# Minibinder interface on a bacterial OmpR/PhoB-type domain

An arginine on one helix of the target, a bacterial OmpR/PhoB-type domain-containing protein, marked the spot where the minibinder's first helix and C-terminal tail converged.

Target sequence: MSSPVFDPMNQTILSDGQRVQLTPKAFALLEQLRASTGQLVTKDNLLNSVWPHVCVGDAVLKNTIREIRRALQDDPRQPRFIETVHRRGLSLGQ

Starting binder: MSEAERKRREYYIRMYFFNIILDIILEAAARGGFSPEEIDRIYERAFAEFRERNREIEPEDDF

Here is the predicted structure of the unmutated complex.
């Protein structure tokens, strides 16, 4: 099992020899989590950071997180990287 | 490459472009005055349609 490699220039993740392209919103959300590795980032902070000019709902945020989890091969039932803190937000582990 | 792996790759390629297009649509709707609740309903309807049209290649372990 290898650690994922983040390529901010191309907005991709290299995981287990597979390069996965992220959508711009998914990459922006991942960068917010990476900037605060090991710390809780609240749902409101993620929404305001990634969607600063629009008001989107919880389903949009959840879909964006799902895209990141798939790229990291991070099953939410057995998470390896993204921790969900119920009703509060998300954190990226080390 | 196995048939299951080929279907999985195809499914996620389709999902990538679905998300690209949907992000554009949802931003336009929000600028047009749709509420967050309306935006979520649009997302949920669009995703349900995506799943229906792609059910034959949907991975069994999708999350």
């Amino acid at each position: 099992m290898s650690s994922p490699v983040f390529d901010p220039m191309n907005q991709t993740i290299l995981s287990d020899g597979q390069r996965v392209q992220l959508t711009p919103k998914a990459f922006a959300l991942l960068e917010q989590l990476r900037a605060s590795t090991g710390q809780l980032v609240t749902k409101d902070n993620l929404l305001n950071s990634v969607w600063p000019h629009v008001c989107v709902g919880d389903a949009v945020l959840k879909n964006t997180i799902r895209e990141i989890r798939r790229a990291l091969q991070d099953d939410p039932r057995q998470p390896r990287f993204i921790e969900t803190v119920h009703r509060r937000g998300l954190s990226l582990g080390q | 490459m196995s048939e299951a792996e080929r279907k999985r790759r195809e499914y996620y390629i389709r999902m990538y472009f679905f998300n690209i297009i949907l992000d554009i649509i949802l931003e336009a709707a929000a600028r047009g005055g749709f509420s967050p609740e309306e935006i979520d309903r649009i997302y949920e309807r669009a995703f349900a349609e995506f799943r229906e049209r792609n059910r034959e290649i949907e991975p069994e372990d999708d999350f």

All structures and binding outcomes described here were predicted by computation, and none was measured at the bench.

That arginine was Arg70, on the target helix that also carried Asn63 and Arg66. Binder helix 1 ran from there past target Gln21 to Lys25 and on to Val54. Helix 2 covered the target loop from Cys55 to Gly57 and the helix beginning just after it. Each design was made from the working design, the best one so far, and its mutations were carried forward only where stated.

## The central contact and the ends of the site

Y43F, in helix 2, gave a better predicted binder and became the working design. Tyr43 had rested against target Ala59 and Asn63 and hydrogen bonded to the latter. Phenylalanine kept both neighbours without the bond, suggesting that the ring was the useful part and that the hydroxyl did not repay the cost of shedding its water.

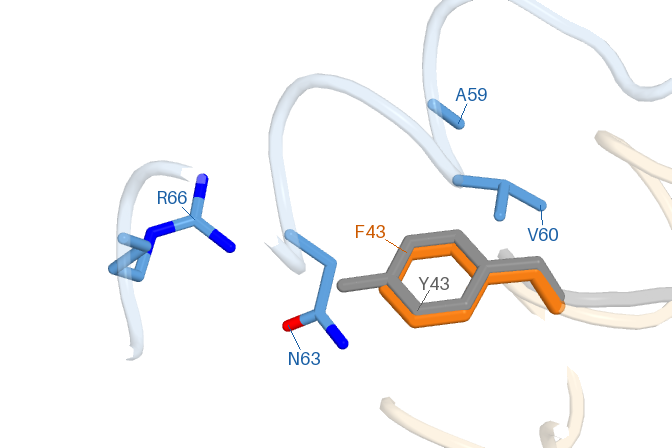
Y43F near target Ala59, Val60, Asn63 and Arg66, with the old side chain gray, the new one orange and target residues blue. The close-ups each come from a single predicted structure, whose polar contacts are dashed; only those that persist from model to model count as bonds in the text.

R8E, early in helix 1, made a far poorer predicted binder. Arg8 had no consistent partner on the target, yet with glutamate there the binder could not be placed reliably. The charge reversal may have disturbed the binder's own helix, but the contacts did not explain the result.

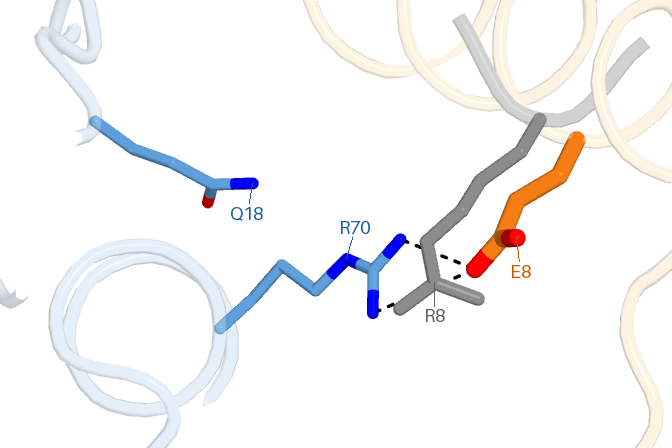
R8E with target Gln18 and Arg70.

With P36Q, at the start of helix 2, the design was a poorer predicted binder. Proline had touched target Cys55, while glutamine also reached Val56 and Gly57 and hydrogen bonded to the Val56 backbone. Nearby, binder Asp40 traded its bond to the target's Ala59 backbone for one to Gly57, and binder Arg31 left target Val54. Proline's rigidity may have mattered more than the added contacts.

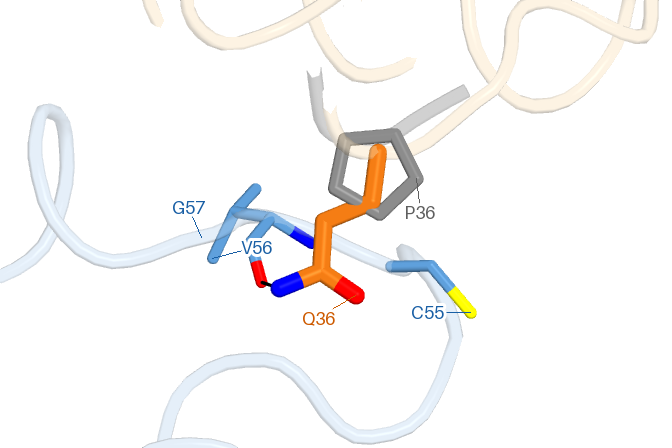
P36Q beside target Cys55, Val56 and Gly57.

A30L, late in helix 1, produced a much poorer predicted binder. Both side chains met target Val54, but with leucine the binder moved: its Asp23 and Glu27 lost target Lys25, and its Asn19 lost a hydrogen bond to target Asn63. The space probably suited only a small residue.

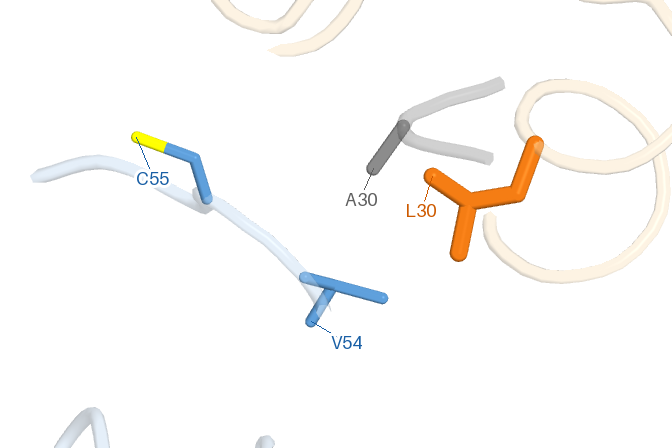
A30L next to target Val54 and Cys55.

## Around the target loop and Lys25

Combining D40Y and F43Y in helix 2 yielded a far poorer predicted binder. Asp40 had hydrogen bonded to the backbone of target Asp58 and Ala59, with Phe43 alongside, and the new design had no convincing position on the target. Since the starting binder had accommodated Tyr43, D40Y was the likelier cause, although it was not tested alone.

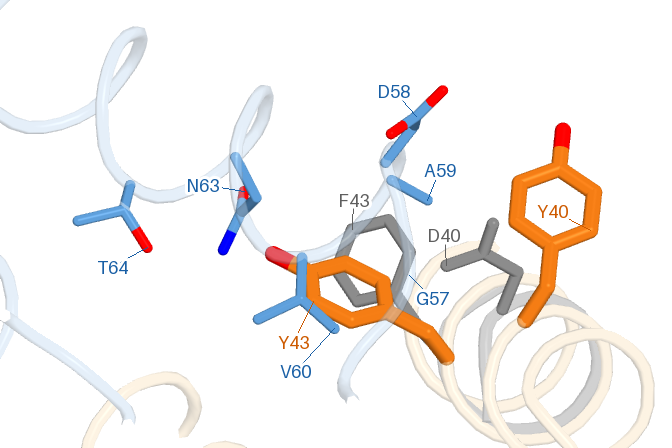
D40Y and F43Y overlaid on the working design's pose, with target Gly57, Asp58, Ala59, Val60, Asn63 and Thr64.

The I39W design, mutated in helix 2, was a much poorer predicted binder. Isoleucine had sat lightly among target Cys55, Val56, Gly57 and Val60. Tryptophan only grazed Val54 and Cys55, and binder Met15 and Arg31 lost target Arg70 and Val54, respectively. The indole was probably too bulky for this recess.

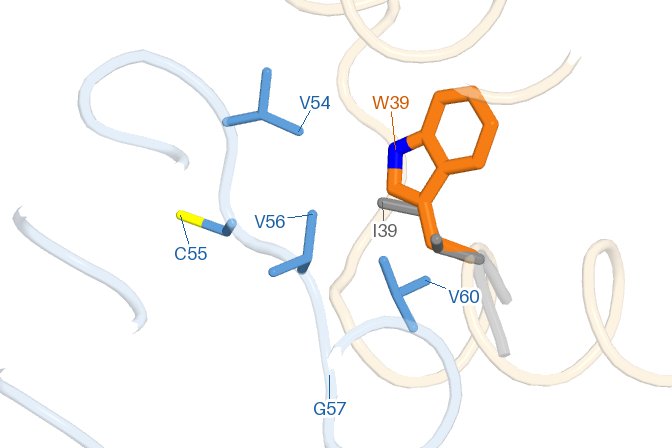
I39W among target Val54, Cys55, Val56, Gly57 and Val60.

E27S, in helix 1, left a roughly equivalent predicted binder and was not kept. Glu27 had formed a salt bridge with target Lys25, whereas serine merely brushed Lys25, Trp51 and Val54. Binder Asp23 took up a salt bridge to the same lysine, which may have compensated.

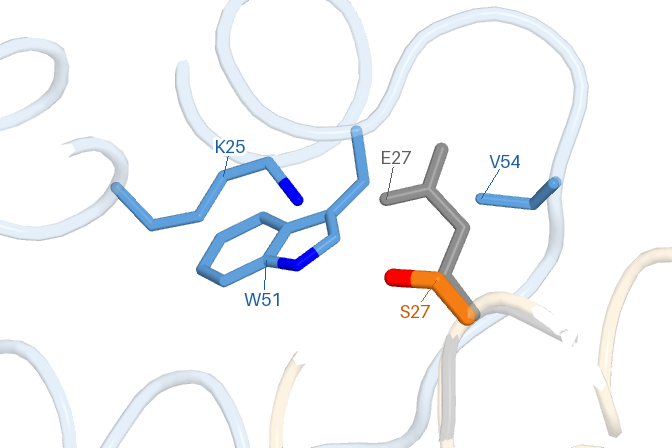
E27S facing target Lys25, Trp51 and Val54.

In helix 2, I39M resulted in a far poorer predicted binder. Methionine skimmed target Cys55 and Val56 but lacked isoleucine's light contact with Gly57 and Val60. Binder Tyr12 gained partners, while binder Arg31 lost target Val54 and binder Phe63 lost target Arg70. Together with the tryptophan result, this suggested a need for a compact, branched shape as well as hydrophobicity.

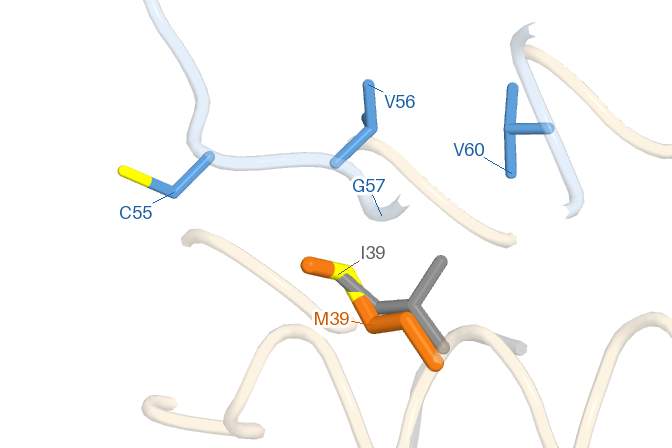
I39M with target Cys55, Val56, Gly57 and Val60.

F43E, also in helix 2, made the design a much poorer predicted binder. The ring against target Ala59 and Asn63 was gone, and no dependable complex emerged. Burying a carboxylate was presumably costly on a patch that had accepted both phenylalanine and tyrosine.

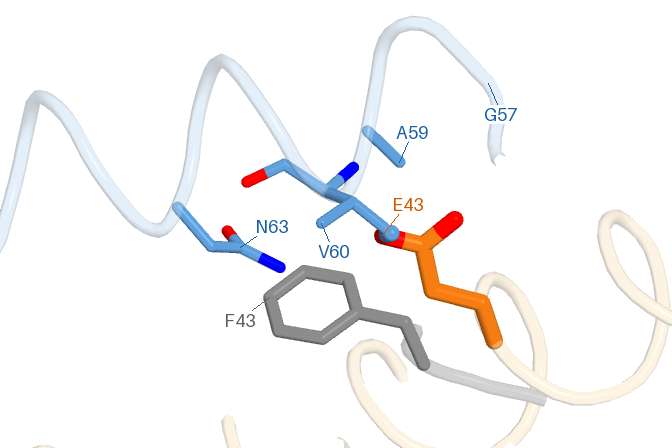
F43E near target Gly57, Ala59, Val60 and Asn63.

A turn earlier, D40S gave a far poorer predicted binder. Aspartate had lain against target Gly57 and Ala59 and bonded to the Asp58 and Ala59 backbone, but serine scarcely reached Ala59. The binder settled differently, and its Phe63 lost target Arg66 and Asp75. Asp40 probably capped the target helix, whose first turn offers free backbone NH groups well suited to a carboxylate.

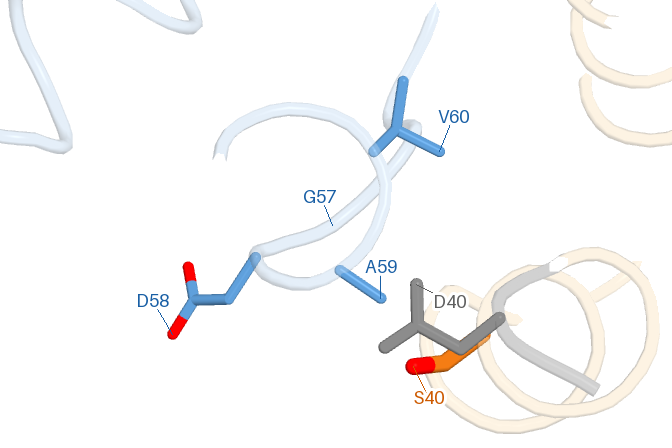
D40S beside target Gly57, Asp58, Ala59 and Val60.

## Helix 1, the tail and the start of helix 2

Y12S in helix 1 together with I39E in helix 2 made a much poorer predicted binder. Tyr12 had leaned on target Arg70 and Ile39 had bordered the target's Val56 loop, but the mutant's placement was uncertain. Either removing the ring or putting a charge beside the valines could have been responsible.

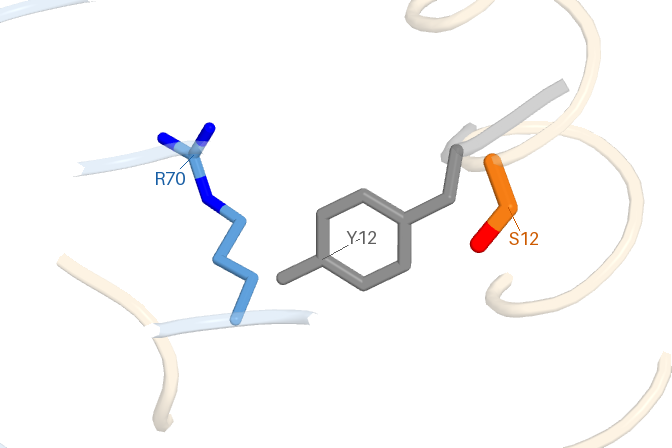
Y12S overlaid on the working design's pose, with target Arg70.

At the binder's C terminus, F63N led to a far poorer predicted binder. Phe63 had nestled among target Arg69, Arg70, Asp74, Asp75 and Pro76, its backbone hydrogen bonded to Arg66. Asparagine made no lasting contact, and binder Met15 also lost Arg70. The ring likely anchored the tail against the proline and the nonpolar stems of the arginines.

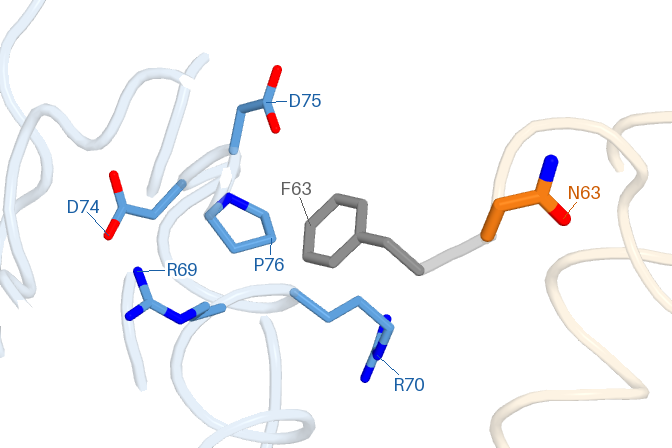
F63N with target Arg69, Arg70, Asp74, Asp75 and Pro76.

The helix 1 mutation I20A produced a much poorer predicted binder. Isoleucine had pressed against target Thr23, which alanine hardly reached. New contacts from binder Tyr11 and Tyr12 apparently could not make up for the missing nonpolar bulk.

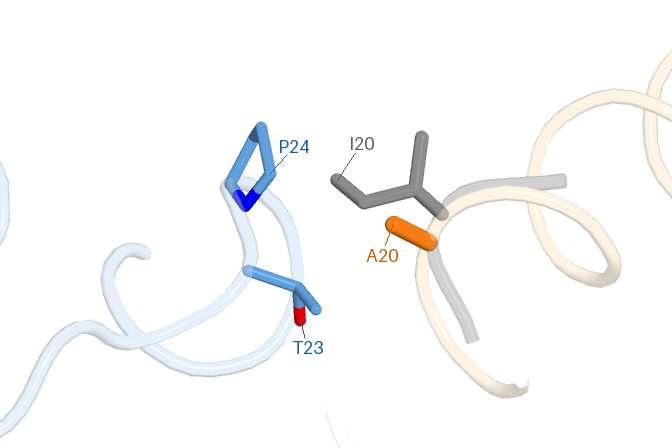
I20A next to target Thr23 and Pro24.

With Y16E, one turn back along helix 1, the design was a far poorer predicted binder. Tyrosine had stretched across target Gln21, Leu22 and Thr23, and with glutamate no trustworthy binding arrangement was found. A smaller, charged side chain was probably unable to cover that surface as the ring had.

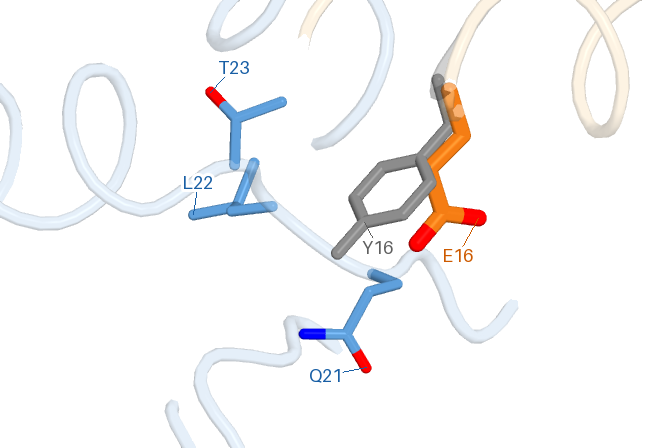
Y16E overlaid on the working design's pose, with target Gln21, Leu22 and Thr23.

I20L in helix 1 and D62E in the tail together gave a better predicted binder, and both entered the working design. Leucine lay against target Pro24, where isoleucine had met Thr23. Asp62 had formed a salt bridge with target Arg70, which Glu62 only brushed. A closer nonpolar fit at position 20 was plausible, but neither mutation was tried alone, so the gain belonged to the pair.

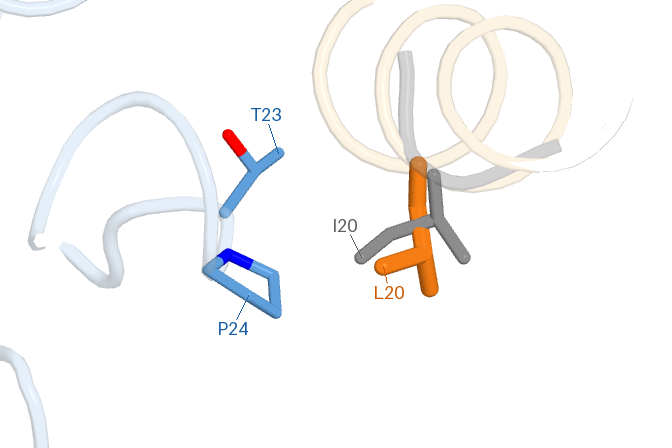
I20L next to target Thr23 and Pro24.

Pairing P36M in helix 2 with F63D in the tail yielded a much poorer predicted binder. Pro36 had met target Cys55 and Phe63 had occupied the niche by target Pro76, at opposite ends of the site. Without them the binder had no well-defined position. The earlier single mutations suggested that both positions could have contributed.

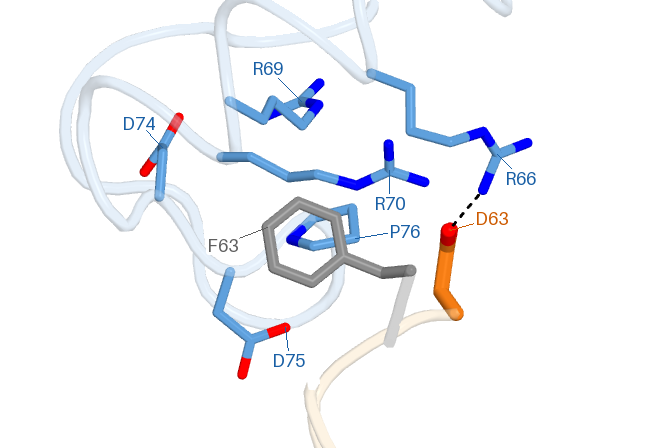
F63D among target Arg66, Arg69, Arg70, Asp74, Asp75 and Pro76.

The design carrying M15F in helix 1 and P36K in helix 2 was a far poorer predicted binder. Phe15 added target Arg66 and Glu67 to methionine's contact with Arg70, and Lys36 added target Val56 and Gly57 to proline's contact with Cys55. However, binder Leu20 lost target Pro24 and binder Ile39 lost target Val56. The larger side chains may have displaced more useful packing, though their effects could not be separated.

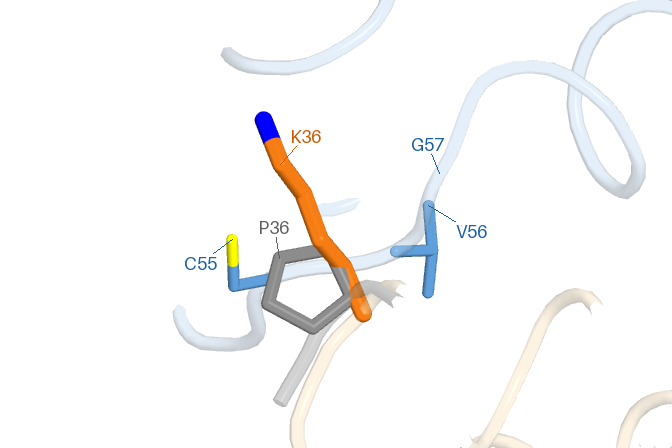
P36K beside target Cys55, Val56 and Gly57.

## The whole interface

The best design overall carried I20L, Y43F and D62E, and was a far better predicted binder than the starting one, with a confidently modelled interface.

Final binder: MSEAERKRREYYIRMYFFNLILDIILEAAARGGFSPEEIDRIFERAFAEFRERNREIEPEDEF

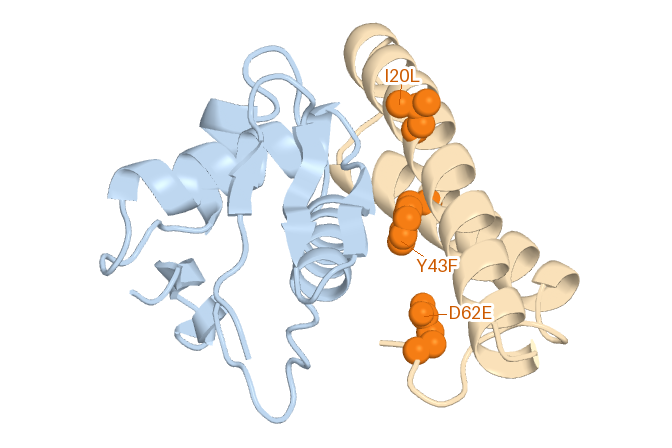
The final complex, with the target pale blue, the binder pale orange and the side chains from I20L, Y43F and D62E as orange spheres.

The predictions favored aromatic binder residues spread across the site: Tyr16 over target Gln21 to Thr23, Phe43 against target Ala59 and Asn63, and Phe63 between the target's arginines and Pro76. They also favored Asp40 at the start of the target helix, and a sizeable aliphatic residue at binder position 20, with leucine accompanied by Glu62 faring best. Binder Glu27 was replaceable, possibly because another acid could reach target Lys25.

Along the target's Val54 to Gly57 loop, the preferred binder side chains were compact: small Ala30, rigid Pro36 and branched Ile39. The predictions argued against adding bulk there, replacing the aromatic anchors with polar or acidic residues, and reversing the charge of binder Arg8. New contacts were no sign of a better predicted binder when they came at the expense of the existing fit.